Engineer: The target is an SCP2 domain-containing protein from Paracoccaceae, and its site is mostly helical, with greasy, flexible methionines among polar side chains and an arginine. How does an 88-residue minibinder grip such a mixed surface?

The target sequence: MSAILEHAVARLSQKIAKFDGVIKFSIIDEGEILLDQKGVRIEGGPSQATLTASADVFEKILLSELNAMTAYMSGKLQINGDMSVVMRLARALSA

The starting binder: NKNIKKDVKKFKKIMKKYLPEPKKLRKKVHKLVEKIKSEETIEFAANYVLDLYKENKDPAIQEVIAYLYSLLSPEKGEKFLKKFEAVA

Backbone model:
């Protein structure tokens, strides 16, 4: 089990406890994290949207040093799936 | 206000020219938006792109919508999200 994944789950859980949707975070070379109405956990599987980036990029997003959609537009983050769900996630994380 | 009109014109040109090239569109939009300091300008751009999306449900347009939405304050973002959901 990756220490990077465990750290990411802890940080993400502090920002958002639950989400009305299914988001998967794919951390390059580390693994996958799932966020849904049950919370945040190290888990793969189906999702409405998958966000893929390096651990460094995700860390900057979680520290509010990089806007996730800015990272996407600049090519540092890949997004596959339902952009509407990603928009709701972005709103929830900025609250 | 003069800067708002100029920035909106540039934004419209970029959308029209690069819509067939989504990767290049993302880069051009990102570069322009980094220079925009006015939330009012971002809101005008977002509404323009929403109008494009009403006529053409292109994923490339939707991602620009998501980007501009992420830059809006909570109050303006909420209003815009309702408009987007009505169209989608």
């Amino acid at each position: 089990m990756s220490a990077i994944l465990e750290h990411a789950v802890a940080r993400l859980s502090q920002k958002i406890a639950k989400f009305d949707g299914v988001i998967k975070f794919s951390i390059i070379d580390e693994g996958e994290i799932l966020l849904d109405q049950k919370g945040v956990r190290i888990e793969g599987g189906p999702s409405q949207a998958t966000l893929t980036a390096s651990a460094d990029v995700f860390e900057k997003i979680l520290l509010s040093e990089l806007n996730a959609m800015t990272a996407y537009m600049s090519g540092k983050l890949q997004i596959n799936g339902d952009m509407s769900v990603v928009m709701r996630l972005a709103r929830a994380l900025s609250a | 206000n003069k800067n708002i009109k100029k920035d909106v014109k540039k934004f419209k040109k970029i959308m029209k020219k690069y819509l067939p090239e989504p990767k290049k569109l993302r880069k051009k939009v990102h570069k322009l938006v980094e220079k925009i300091k006015s939330e009012e300008t971002i809101e005008f751009a977002a509404n323009y792109v929403l109008d494009l999306y009403k006529e053409n449900k292109d994923p490339a347009i939707q991602e620009v919508i998501a980007y501009l939405y992420s830059l809006l304050s909570p109050e303006k973002g909420e209003k815009f999200l309702k408009k987007f959901e009505a169209v989608a």

Analyst: It begins with helices 2, 4 and 5 against the site. The second meets the target's Tyr72, Met73 and Ser74. The fourth crosses the target's Met69, Met73, Met83 and Met87 and reaches Asn67 and Arg91, while the fifth also touches Met87. Every structure and binding change here is a computed prediction, not an observation. Each trial edits the best design so far, the incumbent.

Engineer: What happens to binding in the E78K variant?

Analyst: It likely goes down, so the starting design stays. The binder's Glu78, in helix 5, grazes the target's Arg91, whereas lysine makes no lasting contact. The binder's Ile65 also loses the target's Met87. Replacing a negative charge with a positive one near an arginine is a plausible cause.

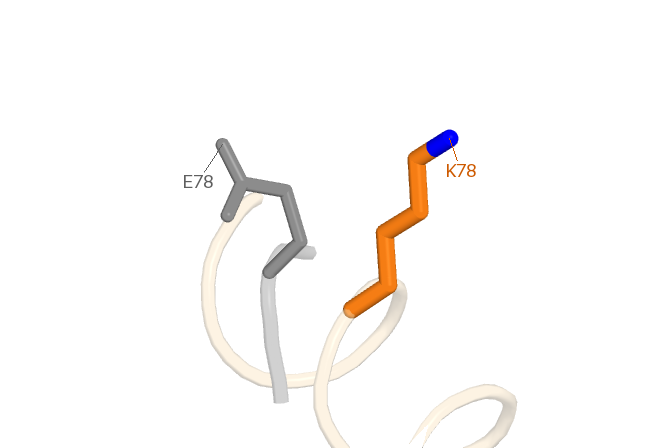
E78K, with the old side chain gray and the new one orange; target residues, blue in these close-ups, are too distant to be drawn here. In every panel, a dashed line is a polar contact in that particular model; only those that persist from model to model count as bonds in the text.

Engineer: Does the Y67R variant bind the target less well than the incumbent?

Analyst: Yes, far less well by prediction, and the edit is dropped. The binder's Tyr67, in helix 4, lies against the target's Met69, Thr70 and Met73. With arginine, the complex cannot be placed reliably. A flexible, charged chain is presumably a poor substitute for a ring on this largely nonpolar patch.

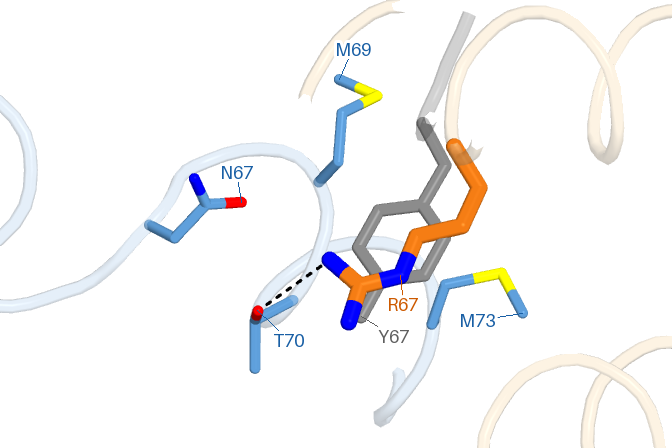
Y67R with the target's Asn67, Met69, Thr70 and Met73.

Engineer: Is V29F likely to strengthen binding?

Analyst: No, it probably weakens it, so valine stays. The binder's Val29, in helix 2, rests against the target's Met73. Phenylalanine is larger, yet only brushes that methionine. Extra nonpolar bulk brings no extra contact, though this alone may not explain the decline.

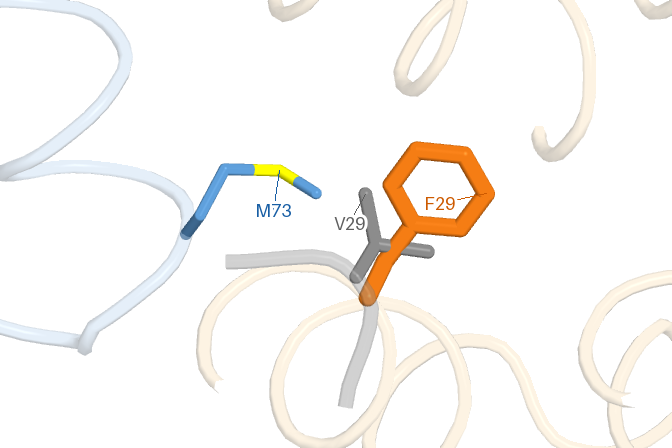
V29F beside the target's Met73.

Engineer: What happens to binding in the V29A variant?

Analyst: It likely goes down too, and the incumbent stands. Alanine lacks valine's branches and hardly reaches the target's Met73. The smaller side chain may simply cover too little of it.

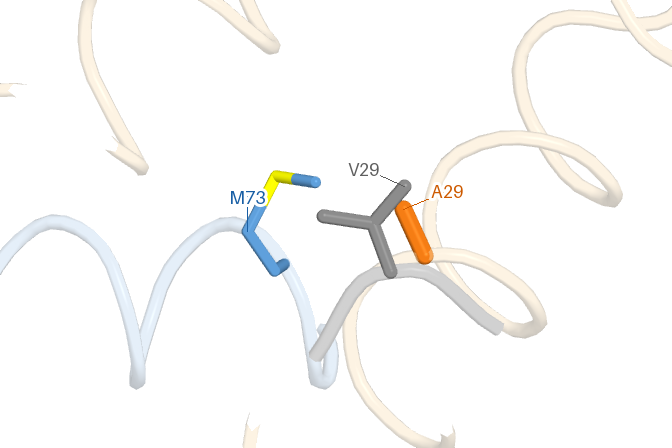
V29A beside the target's Met73.

Engineer: Does the L81I variant bind the target less well than the incumbent?

Analyst: No, it is predicted to bind better, and it becomes the incumbent. In helix 5, the binder's Leu81 skims the target's Met87, while isoleucine settles against the target's Arg91. The binder's Glu85 gains a salt bridge to that arginine. In exchange, the binder's Ile65 and Tyr69 leave Met87, and Tyr69 loses its hydrogen bond to Arg91. Arginine has a nonpolar stem and a charged tip, so serving both may outweigh those losses.

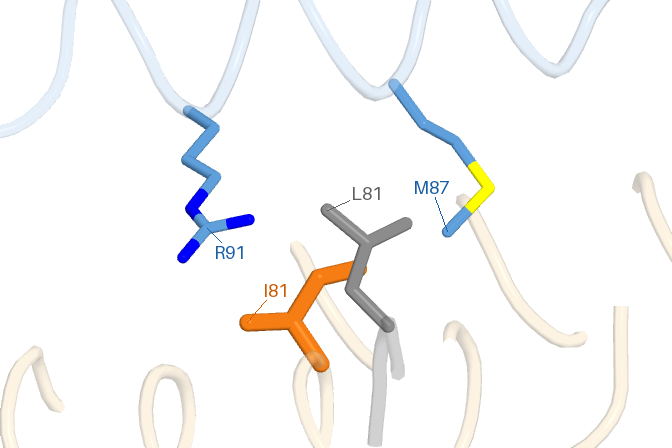
L81I with the target's Met87 and Arg91.

Engineer: Is A66G likely to strengthen binding?

Analyst: No, it probably weakens it greatly, so alanine is kept. The binder's Ala66, in helix 4, nestles among the target's Met69, Met83 and Met87. With glycine the binder sits differently, and this position only glances off the target's Thr70, Met73 and Ser74. The methyl group may help seat the helix among the methionines, and glycine also tends to destabilize helices.

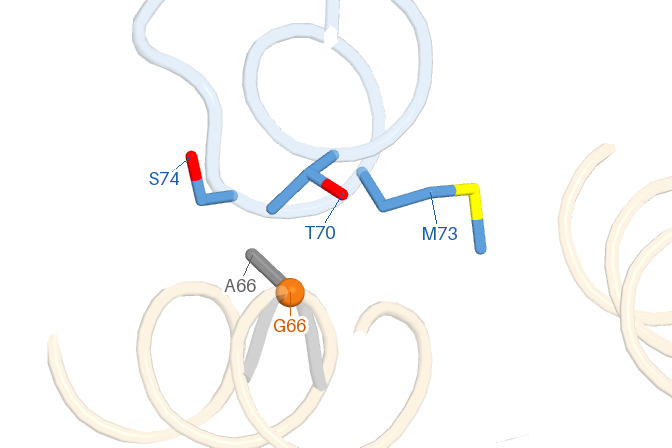
A66G, with the old binder laid onto the new pose, near the target's Thr70, Met73 and Ser74.

Engineer: What happens to binding in the S70W variant?

Analyst: It likely falls sharply, and the edit is discarded. The binder's Ser70, in helix 4, hydrogen-bonds to the target's Asn67, including through the backbone, and touches the target's Met69. Tryptophan leaves the binding arrangement uncertain. I infer that its large ring crowds a spot suited to a small polar group.

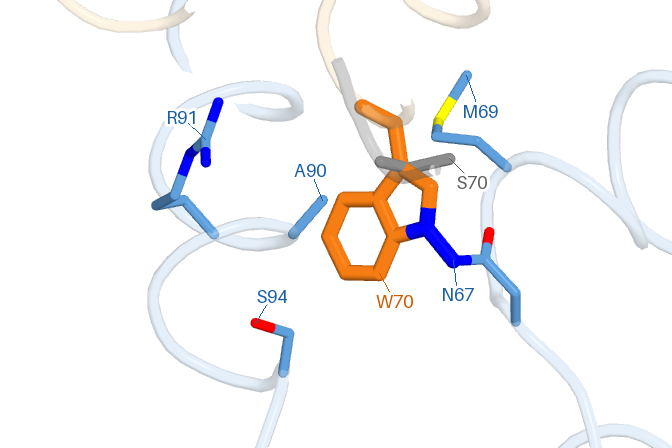
S70W with the target's Asn67, Met69, Ala90, Arg91 and Ser94.

Engineer: Does the Y67E variant bind the target less well than the incumbent?

Analyst: Yes, it is expected to bind much less well, so tyrosine remains. Its ring covers the target's Met69, Thr70 and Met73, whereas glutamate yields no dependable placement. Both signs of charge now fare badly, which suggests that losing the tyrosine matters more than which charge replaces it.

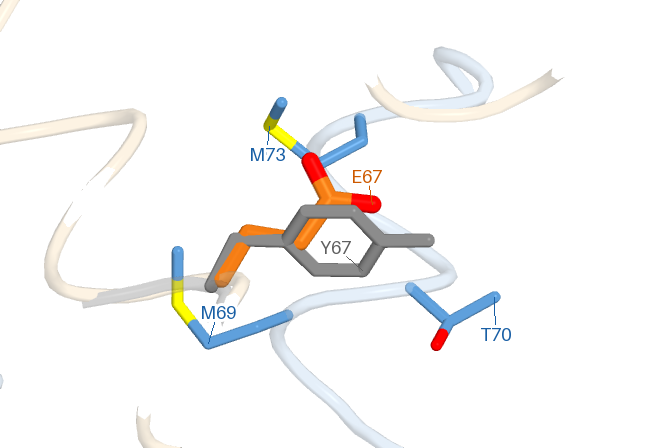
Y67E, with the variant laid onto the earlier design's pose, by the target's Met69, Thr70 and Met73.

Engineer: Is K27M likely to strengthen binding?

Analyst: Yes, likely, and it joins L81I in the incumbent. At the binder's position 27, in helix 2, lysine and methionine alike only skim the target's Met73, so the contacts do not explain the gain. Removing a charge beside a nonpolar surface might help.

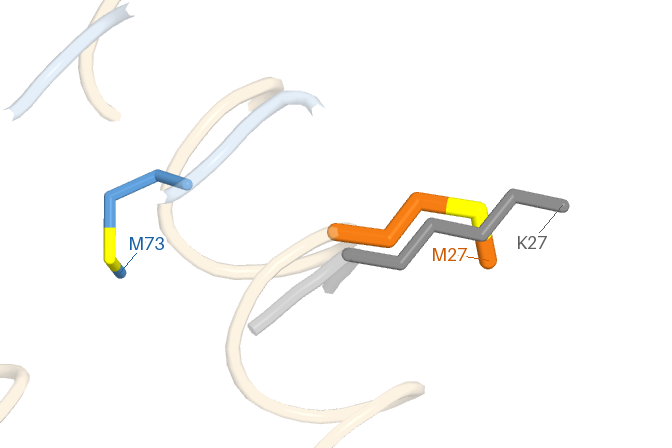
K27M beside the target's Met73.

Engineer: What happens to binding in the E63D variant?

Analyst: It likely goes up, and this edit is carried forward too. The binder's Glu63, in helix 4, leans on the target's Tyr72 and hydrogen-bonds to it, and aspartate does the same. Elsewhere, the binder's Tyr69 loses contact with the target's Arg91. Nothing there accounts for an improvement, though a shorter acid might give up less flexibility in making the same bond.

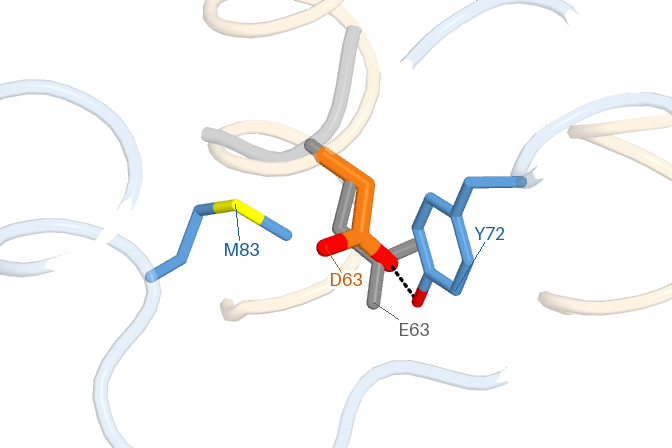
E63D with the target's Tyr72 and Met83.

Engineer: Does the Q62L variant bind the target less well than the incumbent?

Analyst: Yes, the prediction is far weaker binding, so glutamine stays. The binder's Gln62, in helix 4, rests on the target's Met83 and hydrogen-bonds to the target's Ser84. With leucine, no trustworthy arrangement emerges. Leucine could suit a methionine, but it has no amide to offer the serine, which may be the problem.

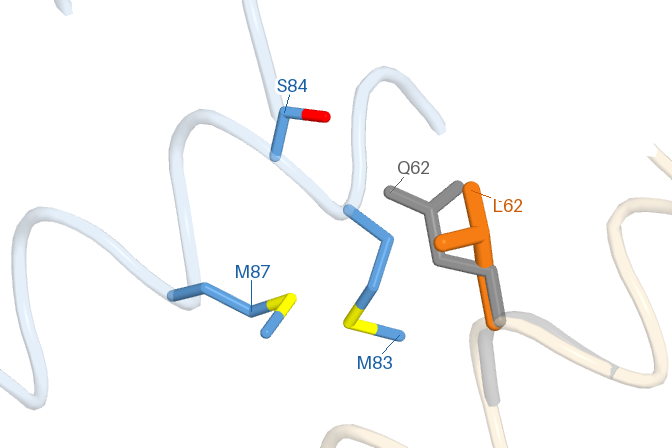
Q62L, with the variant laid onto the earlier design's pose, by the target's Met83, Ser84 and Met87.

Engineer: Is R26V likely to strengthen binding?

Analyst: No, it probably weakens it a great deal, and the incumbent holds. The binder's Arg26, in helix 2, spans the target's Tyr72 and Met73, while valine reaches only Met73. The binder's Ile65, Tyr69 and Ile81 gain contact with the target's Met87. However, the binder's His30, Gln62 and Tyr67 lose their links to the target's Ser74, Ser84 and Thr70, respectively. Arginine's reach seems to help hold the wider interface in position.

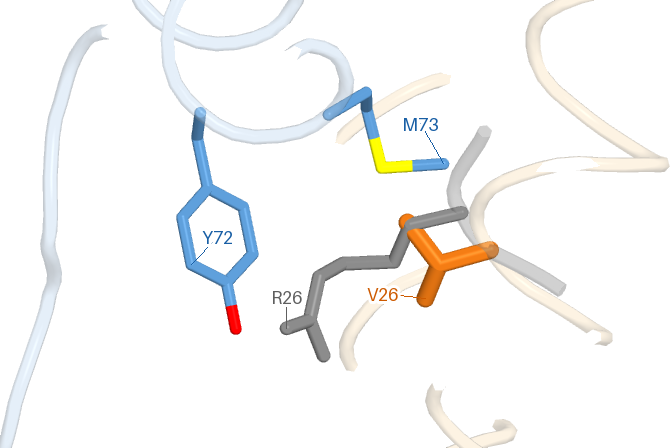
R26V with the target's Tyr72 and Met73.

Engineer: What happens to binding in the Y67V variant?

Analyst: It likely drops steeply, so the edit is set aside. Valine keeps tyrosine's contacts with the target's Met69 and Met73 but misses Thr70. The binder's Tyr69 picks up the target's Met87, while the binder's Gln62 loses its hydrogen bond to the target's Ser84. Being nonpolar is apparently not enough to replace the ring.

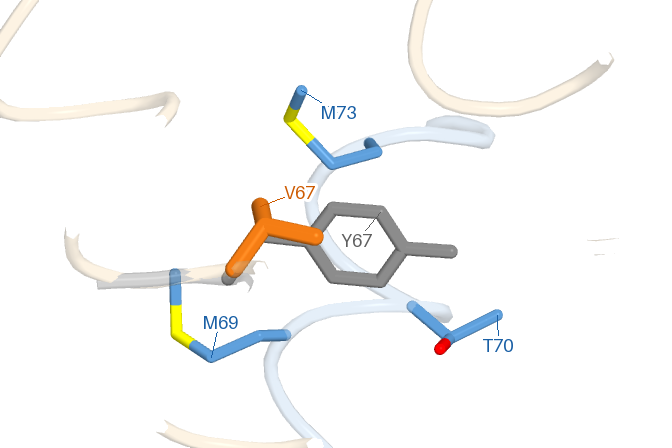
Y67V with the target's Met69, Thr70 and Met73.

Engineer: Does the E85A variant bind the target less well than the incumbent?

Analyst: Yes, less well in the prediction, so glutamate is retained. The binder's Glu85, in helix 5, forms a salt bridge with the target's Arg91, and alanine has no persistent partner. The bridge that the binder's Glu78 by now makes to Arg91 disappears too. The binder's Tyr69 gains the target's Met87, but that seems too little to replace the charge pairing.

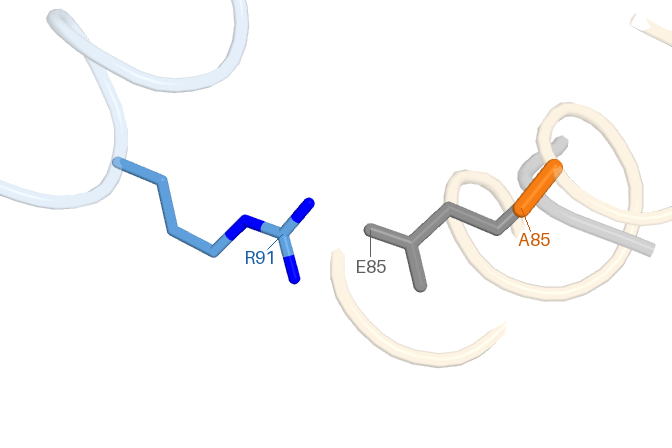
E85A beside the target's Arg91.

Engineer: Is Y67L likely to strengthen binding?

Analyst: No, it probably weakens it severely, and tyrosine stays. Leucine is longer than valine, yet it too holds the target's Met69 and Met73 without Thr70. The hydrogen bond from the binder's Gln62 to the target's Ser84 is again lost, hinting that this position affects how all of helix 4 sits.

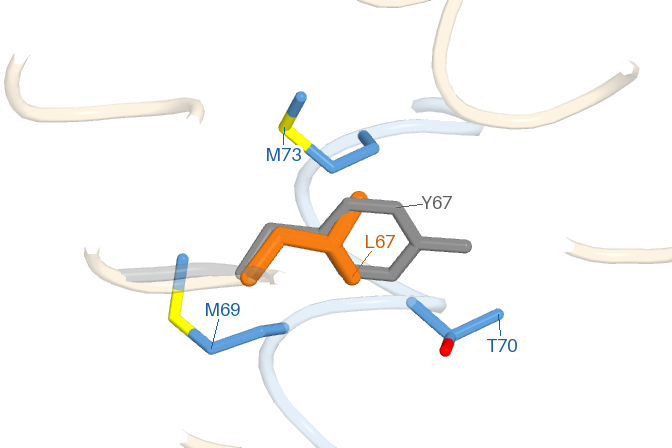
Y67L with the target's Met69, Thr70 and Met73.

Engineer: What happens to binding in the H30N variant?

Analyst: It likely stays put, so the incumbent is unchanged. The binder's His30, in helix 2, touches the target's Met73 and Ser74, and asparagine keeps only Met73. This suggests that neither the histidine ring nor its contact with the serine adds much.

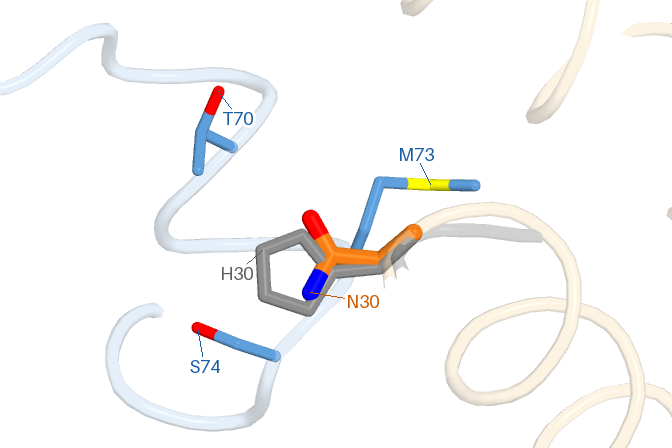
H30N with the target's Thr70, Met73 and Ser74.

Engineer: Does the Y67M variant bind the target less well than the incumbent?

Analyst: Yes, its predicted binding is much weaker, and it is not kept. Methionine reaches the target's Met69, Thr70 and Met73, just as tyrosine does. Yet the binder's Gln62 loses its bond to the target's Ser84, and the binder's Ala66 leaves Met69. Touching the same residues is therefore insufficient. Tyrosine's rigid, flat shape may be what counts, though no variant separates the ring from its hydroxyl.

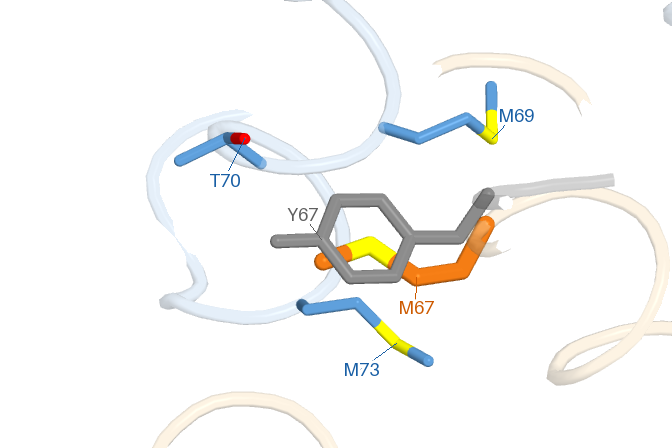
Y67M with the target's Met69, Thr70 and Met73.

Engineer: Is I81L likely to strengthen binding?

Analyst: No, it probably weakens it, so isoleucine remains. Restoring leucine moves this binder position from the target's Arg91 to Met87. The binder's Tyr69 regains contact with both, but the salt bridge from the binder's Glu85 to Arg91 breaks. This mirrors the earlier trial at this position and supports the inference that isoleucine helps organize the contacts around the arginine.

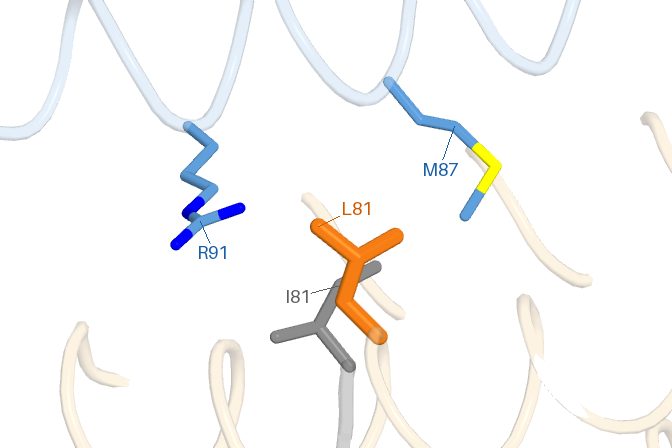
I81L with the target's Met87 and Arg91.

Engineer: What happens to binding in the V29Y variant?

Analyst: It likely stays about the same, so valine is kept. Tyrosine only grazes the target's Met73, where valine sits against it. Phenylalanine and alanine loosen that contact too and fare worse, albeit in an earlier incumbent. The contacts do not explain the difference, and no simple size rule fits.

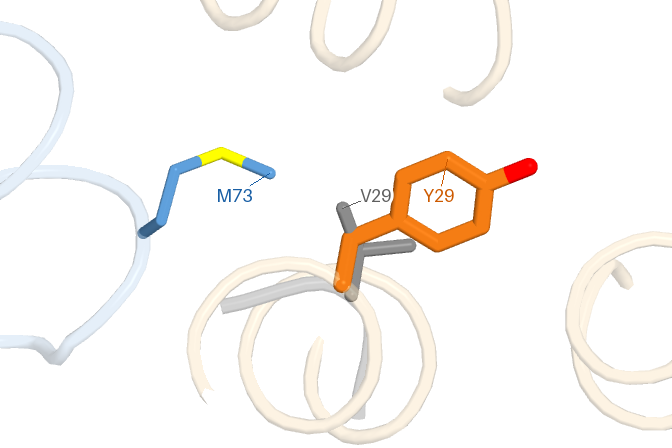
V29Y beside the target's Met73.

Engineer: Which design comes out best overall?

Analyst: The one carrying K27M, E63D and L81I. It is predicted to bind far better than the starting design, with a confidently modelled interface in which the binder's Met27 now rests against the target's Ser74.

Its sequence: NKNIKKDVKKFKKIMKKYLPEPKKLRMKVHKLVEKIKSEETIEFAANYVLDLYKENKDPAIQDVIAYLYSLLSPEKGEKFIKKFEAVA

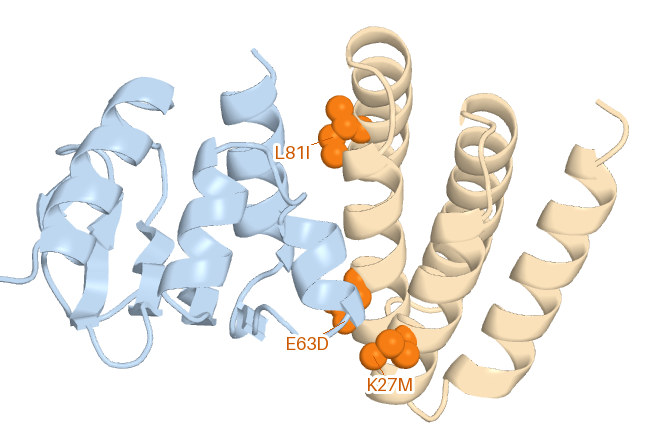
The whole final complex, with the target pale blue, the binder pale orange and the side chains that differ from the start as orange spheres.

Engineer: So what does this target want from a binder?

Analyst: The predictions favor closely fitted nonpolar contacts with polar partners around them. In the binder's helix 4, that means Tyr67 across the target's Met69, Thr70 and Met73, and little Ala66 among the methionines. Alongside them, the binder's Gln62, Asp63 and Ser70 hydrogen-bond to the target's Ser84, Tyr72 and Asn67, respectively.

In helix 2, they favor the long Arg26 over the target's Tyr72 and Met73, and methionine over lysine at 27. Position 29 accepts valine or tyrosine, and 30 accepts histidine or asparagine. In helix 5, they favor Ile81 against the target's Arg91, with Glu78 and Glu85 pairing with its charge. The binder's Phe84 covers the target's Met87, though no trial tests it.

The predictions argue most strongly against charged or aliphatic replacements at binder position 67, glycine at 66, great bulk at 70, losing the amide at 62 and a short side chain at 26. Less severely, they disfavor phenylalanine or alanine at 29, leucine at 81, and removing or reversing the negative charges near the target's Arg91.